Interviewer: What surface of the target does the binder cover?

Designer: A patch of strands, helices and a long loop on a pyridoxamine 5'-phosphate oxidase family protein from Actinomycetota. The structures are computed models of the complex, and every binding outcome is a prediction drawn from them, with nothing measured.

Interviewer: The target sequence is: MAYSQTEMAGPDGGRGIPRELSRSEIDEFLRGQRIARLGCHAGGAAYVVPLIYAYDDGAVVTVTTEGRKTAMLRENPQVCVEVDEYDADGKGSWRSVIAHGKCEELKGDAIDSALALLRERFARTAGRSGEPRDLGPHVVVLRITLDEISGRTVQR

The starting binder, a nanobody numbered sequentially along its chain, is: EVQLLESGGGEVQPGGSLRLSCAASGFTLTSYYMSWYRQAPGKQREWVSTIGRDGDIYYAESVKGRFTISRDNAKNTLYLQMSSLRAEDTAVYYCAKTKSDSENPALAILGGYYWGQGTLVTVKP

Predicted starting complex, target first:
Amino acid sequence: MAYSQTEMAGPDGGRGIPRELSRSEIDEFLRGQRIARLGCHAGGAAYVVPLIYAYDDGAVVTVTTEGRKTAMLRENPQVCVEVDEYDADGKGSWRSVIAHGKCEELKGDAIDSALALLRERFARTAGRSGEPRDLGPHVVVLRITLDEISGRTVQR
Amino acid sequence: EVQLLESGGGEVQPGGSLRLSCAASGFTLTSYYMSWYRQAPGKQREWVSTIGRDGDIYYAESVKGRFTISRDNAKNTLYLQMSSLRAEDTAVYYCAKTKSDSENPALAILGGYYWGQGTLVTVKP
């Protein structure tokens, strides 16, 4: 790897110098966050939407509505996923993760597993247990298997 | 208090029609996603139809073209007009209201439902 000027060995307290997140830090971060941005591309168009998600060891699961994003994903399941957190400590620290992935529409029993994760993650807003698997016509459950995952942080 | 009271079930011959009603109180229908579900003996409860906050309407493929969901906002009542009924439509039909009034339908649905008591529809063999 070529030397980077942004990594100068200055004593200035590390202010503004980004570093790579380790894999365990990426996993911890993805488990702790609630919103991802999904980037999809089809037909010469790019489209980015926010999604609630739950992290499942190298994948994200989400529930979303039928629409432009699902039509694009059916044409091209290759996606980008971004998750970030800015200034949670009030000191200007930030973390971000970018991953590539492949999206799959879940069917059958796989829906139950994904919904359980989502309901657990969002339990404070969840209703009574025993909700039916069939969520309705415009709702799909997606699993996005992540690859090429990288993360960066600035800590202050 | 949220209350959902279904009515209009009964026995009908194949090819017949019924209209189900769900009288709602304690909330305004147009603030929530409202659905019909049904449960046949020994089966899981399955989705039938949804009307969204903006009036968007969705049907399960098995009932599309035969069932019509609607609402009367002045009466705070949800309806399901069923026609061309088949034996496989026999079930207890439930009115369902999302607990959350989120404008994001995924979040509204993920938050769970309030359910009515159900009304039985029997389509004779």
């Amino acid at each position: 790897m070529a030397y980077s000027q942004t990594e100068m060995a200055g004593p200035d307290g590390g202010r503004g110098i980004p570093r790579e997140l380790s894999r365990s830090e990426i996993d911890e971060f993805l488990r702790g966050q609630r919103i991802a941005r999904l980037g999809c591309h089809a037909g010469g168009a790019a489209y980015v939407v926010p999604l609630i998600y739950a992290y499942d060891d190298g994948a994200v699961v989400t529930v979303t509505t039928e629409g432009r994003k699902t039509a694009m994903l059916r044409e091209n399941p290759q996606v980008c996923v971004e998750v970030d957190e800015y200034d949670a400590d009030g000191k200007g620290s930030w973390r971000s993760v970018i991953a590539h992935g492949k999206c799959e529409e879940l069917k059958g029993d796989a829906i139950d597993s994904a919904l359980a994760l989502l309901r657990e993650r969002f339990a404070r807003t969840a209703g009574r247990s025993g909700e039916p698997r069939d969520l309705g016509p415009h709702v799909v459950v997606l699993r996005i298997t992540l690859d090429e995952i990288s993360g960066r942080t600035v800590q202050r | 208090e949220v209350q959902l009271l279904e009515s209009g079930g009964g026995e009908v011959q194949p090819g017949g029609s019924l209209r189900l009603s769900c009288a709602a109180s304690g909330f305004t229908l147009t603030s929530y996603y409202m659905s019909w579900y049904r449960q046949a003996p020994g089966k899981q409860r399955e989705w039938v139809s949804t009307i969204g906050r903006d009036g968007d309407i969705y049907y399960a493929e098995s009932v599309k073209g035969r069932f019509t969901i609607s609402r009367d906002n002045a009466k705070n009542t949800l309806y399901l007009q069923m026609s061309s009924l088949r034996a496989e439509d026999t079930a207890v039909y439930y009115c369902a209201k999302t607990k959350s009034d989120s404008e994001n339908p995924a979040l509204a649905i993920l938050g769970g439902y309030y359910w009515g008591q159900g009304t039985l529809v029997t389509v004779k063999p």

Does the binder substitution Y113G, in the CDR3 loop, compromise recognition of the target?

Designer: Yes, predicted recognition suffers. Glycine removes an aromatic ring and frees the backbone, but neither design has a reliable pose, so contacts cannot explain it. The start remains the reference, the best design so far, on which each variant is built.

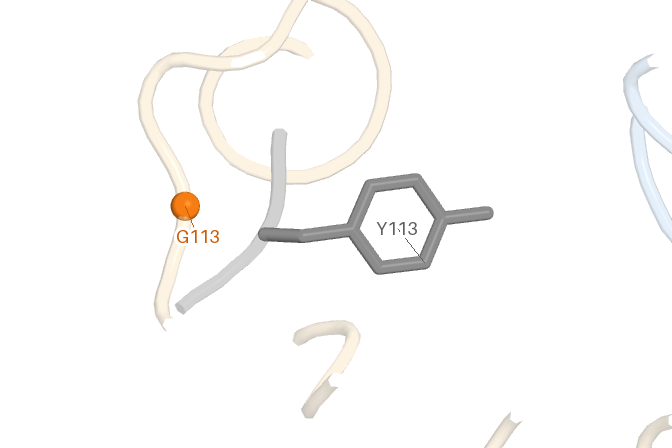
Y113G, with the old binder overlaid on the new pose, the old residue gray and the new orange; target residues, otherwise blue, are too distant to appear. The close-ups each come from a single predicted structure, whose polar contacts are dashed; some don't hold up in repeat predictions, and the text doesn't count them.

Interviewer: In what direction, if any, does T30S in CDR1 move binding?

Designer: Predicted binding stays about where it is. Serine keeps the hydroxyl and drops a methyl group, and the placement remains uncertain. The reference keeps T30.

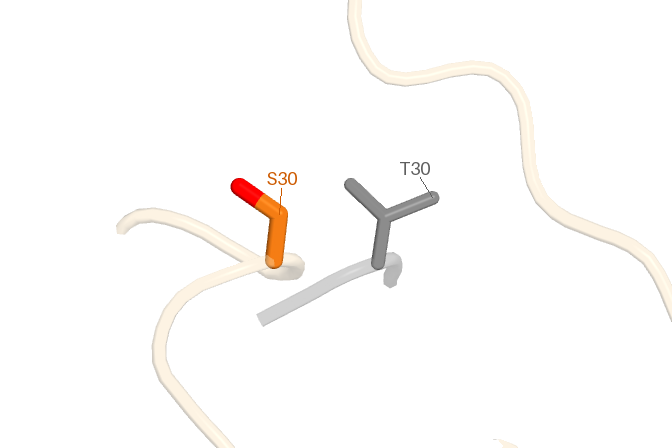
T30S, with no target residue near enough to draw.

Interviewer: Do T50R in CDR2 and G112L in CDR3 give the target a stronger partner?

Designer: No, a weaker one is predicted. Both add bulk and arginine adds charge, but neither can be singled out, and there are no dependable contacts to compare.

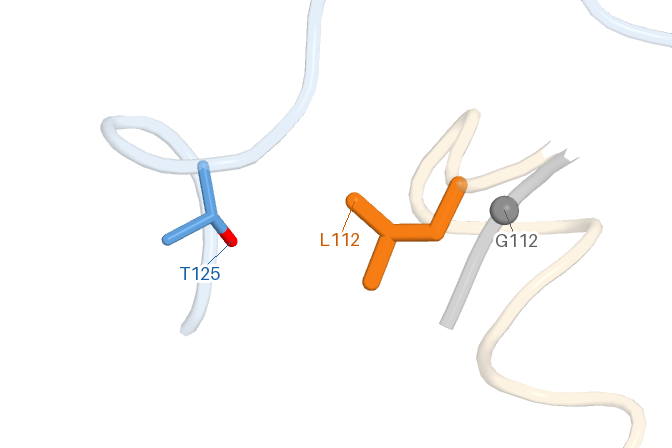
G112L near target T125, with the old binder overlaid on the new pose.

Interviewer: Does G112S alone strengthen or weaken the complex?

Designer: It weakens the modelled complex. The loop may need glycine's flexibility here, though that is only an inference while the pose is unsettled.

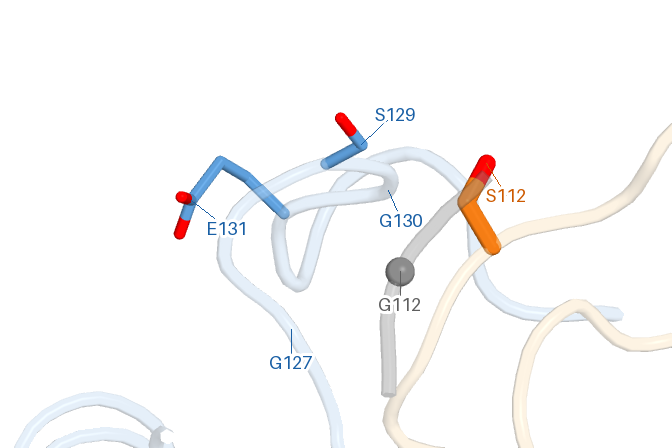
G112S with target G127, S129, G130 and E131.

Interviewer: Is G112Y with Y113N a gain, a loss or neutral?

Designer: A predicted loss. The aromatic ring moves one place along CDR3, again displacing glycine, and no trustworthy pose emerges to explain the result.

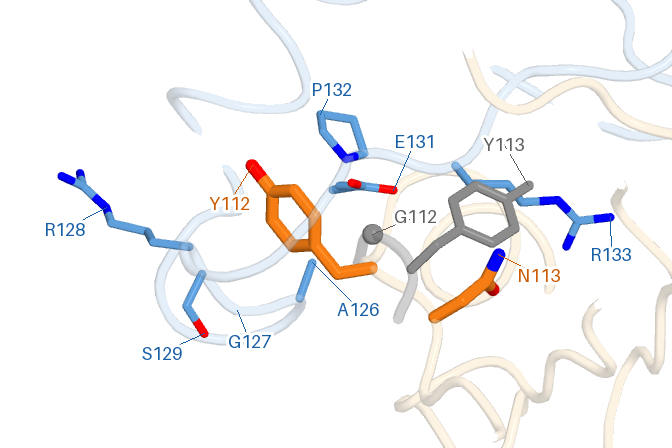
G112Y and Y113N with target residues including R128, E131 and P132.

Interviewer: Does A106H in CDR3 reduce affinity?

Designer: Yes, expected affinity falls. Histidine may be too large for this position, although the models cannot place it with confidence.

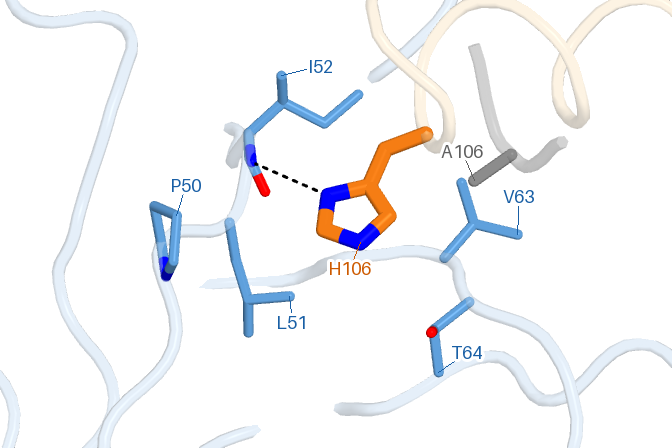
A106H with target P50, L51, I52, V63 and T64.

Interviewer: Do T98H and I109N, both in CDR3, compromise recognition?

Designer: Yes, computed recognition worsens. One adds a ring and the other makes a hydrophobic side chain polar, but the uncertain pose leaves the cause open. The start is still the reference.

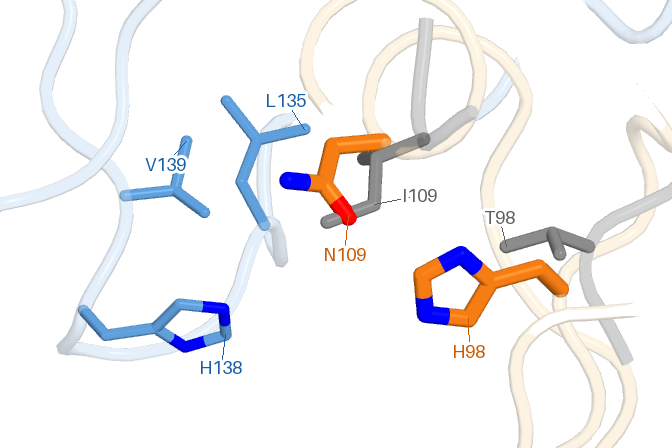
I109N and T98H with target L135, H138 and V139.

Interviewer: Which way, if any, does N104D in CDR3 move binding?

Designer: Upward, in the prediction. The binder now has a credible pose, with D104 just grazing target T65. An amide becomes a similarly sized carboxylate, but so light a contact hardly explains the gain. This variant becomes the reference.

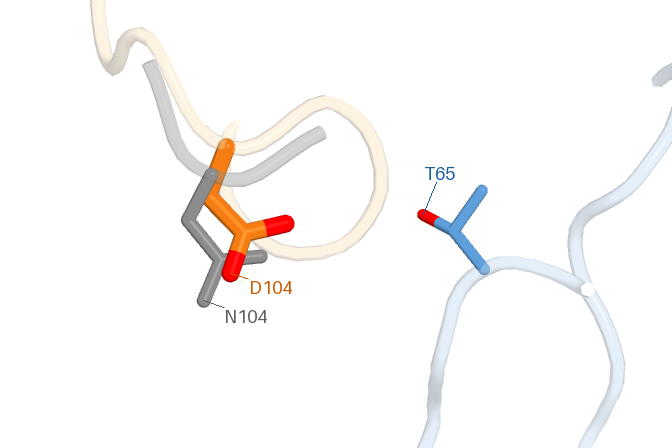
N104D with target T65.

Interviewer: Do Y58I in CDR2 and L107I, L110F and G112K in CDR3 make a stronger partner?

Designer: No, a far weaker one is predicted. In the reference, Y58 rests against target P137 and H138, L107 against target I52, and L110 against target V63, L118 and R119, while G112 skims target E131. The variant loses its defined pose, and no single substitution can be blamed. None is kept.

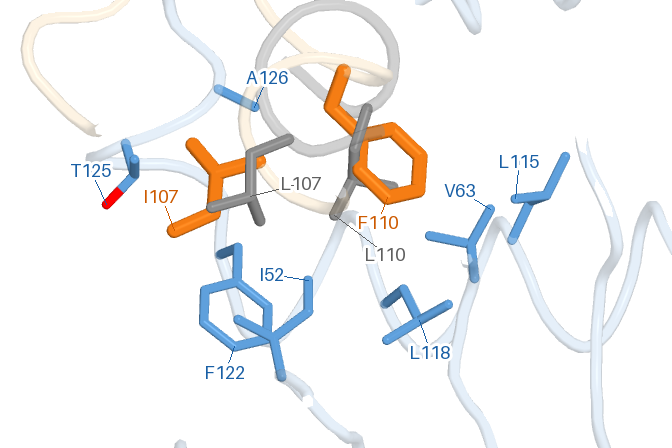
L110F and L107I with target residues including I52, V63, L118 and F122.

Interviewer: Do I109T and Y113F strengthen or weaken the complex?

Designer: They strengthen the modelled complex. T109 keeps isoleucine's contact with target L135. Where Y113 only brushes target E131, F113 makes a backbone hydrogen bond to it and lies against target P132, a plausible partner for an aromatic ring. Binder D104 and the A106 backbone gain hydrogen bonds to target T65, and A106 meets target V139, though L110 stops packing against target R119. Both substitutions carry forward and share the credit.

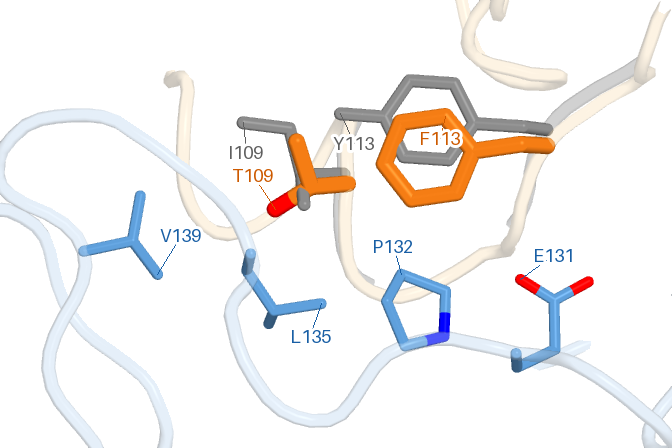
Y113F and I109T with target E131, P132, L135 and V139.

Interviewer: How would you label G52L in CDR2 with E103S, L110F and G111L in CDR3: gain, loss or neutral?

Designer: A predicted gain. F110 retains leucine's contacts with target V63 and L118 and adds target I52, R119 and F122, suggesting that the ring fills this largely hydrophobic patch better. Binder L52 newly reaches target H138, and L111 settles against target T125, where glycine only grazes target A123. Binder T109 also gains a hydrogen bond to target H138, while position 103 makes no lasting contact either way.

All four enter the reference. L110F also appears in the earlier, much poorer variant, so it guarantees nothing by itself.

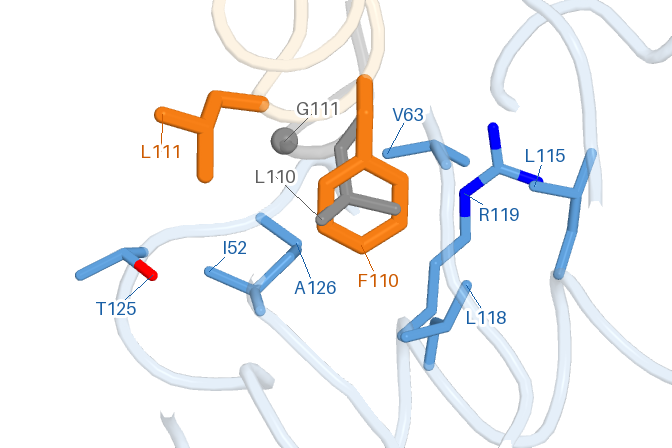
L110F and G111L with target residues including I52, V63, L118, R119 and T125.

Interviewer: Do P105E, T109D, F110L and L111G, all in CDR3, reduce affinity?

Designer: Yes, predicted affinity drops sharply. In the reference, P105 sits against target T65 and T109 against target L135 and V139; the variant has no reliable pose. A carboxylate beside those nonpolar residues is probably costly, and the reversions at 110 and 111 remove packing surface, but these effects cannot be separated. The reference stands.

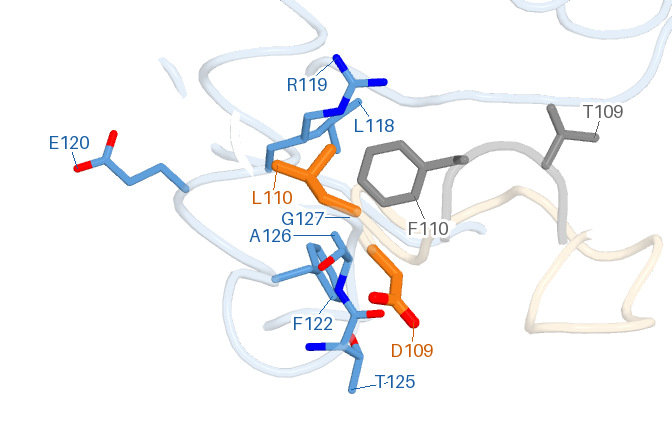
F110L and T109D overlaid on the earlier pose, with target residues including L118, R119 and F122.

Interviewer: Does A106N compromise recognition?

Designer: Yes, severely, according to the prediction. A106 nestles against target T64, T65 and V139, with a backbone hydrogen bond to T65. With asparagine, the binder can no longer be placed confidently. Together with A106H, this suggests a space too tight for larger, polar side chains. Alanine stays.

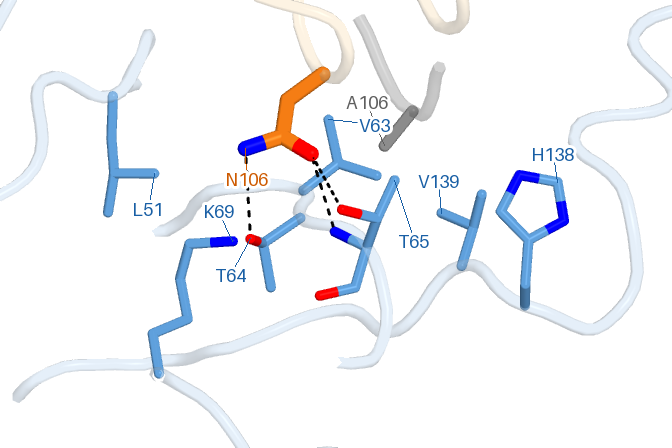
A106N with target residues including V63, T64, T65 and V139.

Interviewer: In what direction, if any, does Y33L in CDR1 move binding?

Designer: Upward, as computed. Neither tyrosine nor the smaller leucine touches the target consistently, so the effect is probably indirect. Binder A106 regains contact with target V63, F110 gains a backbone hydrogen bond to target R119, and binder T50 moves from target H138 to P137. Binder L52 loses its packing with target H138, and T109 its hydrogen bond there. Y33L joins the reference.

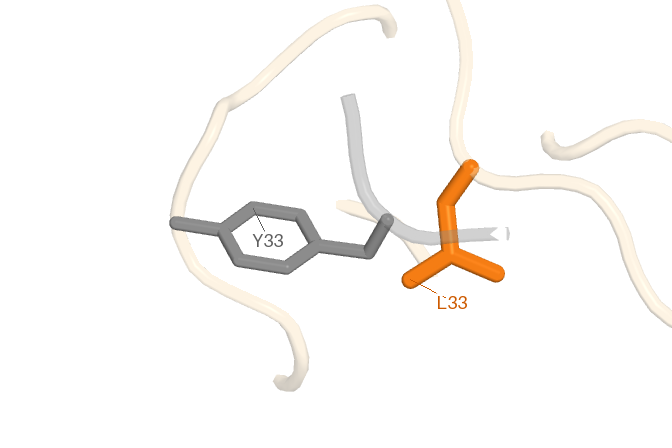
Y33L, with no target residue near enough to draw.

Interviewer: Do T98E, D104N, P105E and A106G in CDR3 give the target a stronger partner?

Designer: No, a much weaker one is expected. The pose shifts: N104 loses aspartate's hydrogen bond to target T65, and G106 only brushes target V63 and T64, where alanine fits closely. Position 98 still makes no steady contact. E105 forms a salt bridge with target K69 and a hydrogen bond with target Y47, but binder Y37 and F110 lose their hydrogen bonds to target D134 and R119, respectively. The new interactions apparently cannot repay those losses, and the reference is unchanged.

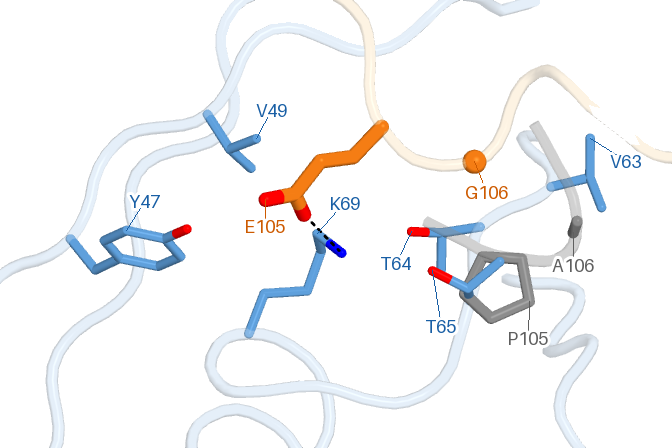
P105E and A106G, with the old binder overlaid on the new pose, near target Y47, V49, V63, T64, T65 and K69.

Interviewer: Which design is best overall?

Designer: The one carrying Y33L, G52L, E103S, N104D, I109T, L110F, G111L and Y113F. It is predicted to bind far better than the start, with a confidently modelled interface.

Its sequence is: EVQLLESGGGEVQPGGSLRLSCAASGFTLTSYLMSWYRQAPGKQREWVSTILRDGDIYYAESVKGRFTISRDNAKNTLYLQMSSLRAEDTAVYYCAKTKSDSSDPALATFLGFYWGQGTLVTVKP

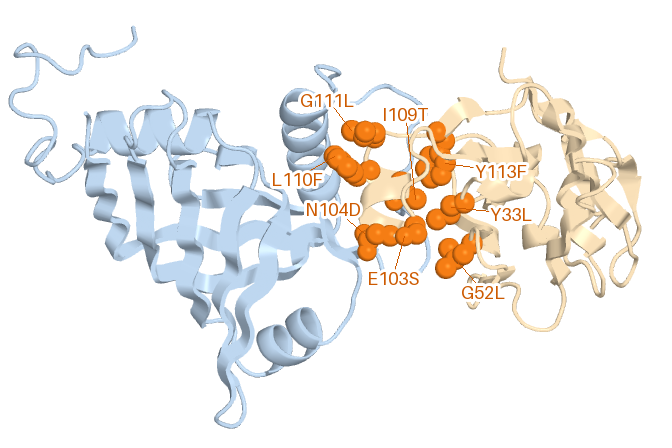
The final complex, with the target pale blue, the binder pale orange and side chains that differ from the start as orange spheres.

Interviewer: What does this target want from a binder?

Designer: The predictions favor a CDR3 with compact residues against the strands: aspartate at 104 to hydrogen-bond with target T65, proline at 105 beside it, and alanine at 106 against target V63 to T65 and V139. Larger hydrophobic residues follow, with L107 on target I52, F110 among target I52, V63, L118 and F122, and L111 on F122.

Along the target's loop, they favor threonine at 109 against target L135, and aromatic rings: binder F113 and framework Y37 and W115 around target P132, with framework W47 and CDR2 Y58 at target P137. Many of these preferences rest on contacts or grouped substitutions; D104, A106 and the noncontacting L33 have support from single changes.

The models argue against enlarging A106, replacing G112 or removing the ring at 113. Acidic residues at 105 or 109 also look unfavorable, though they appear only alongside other changes.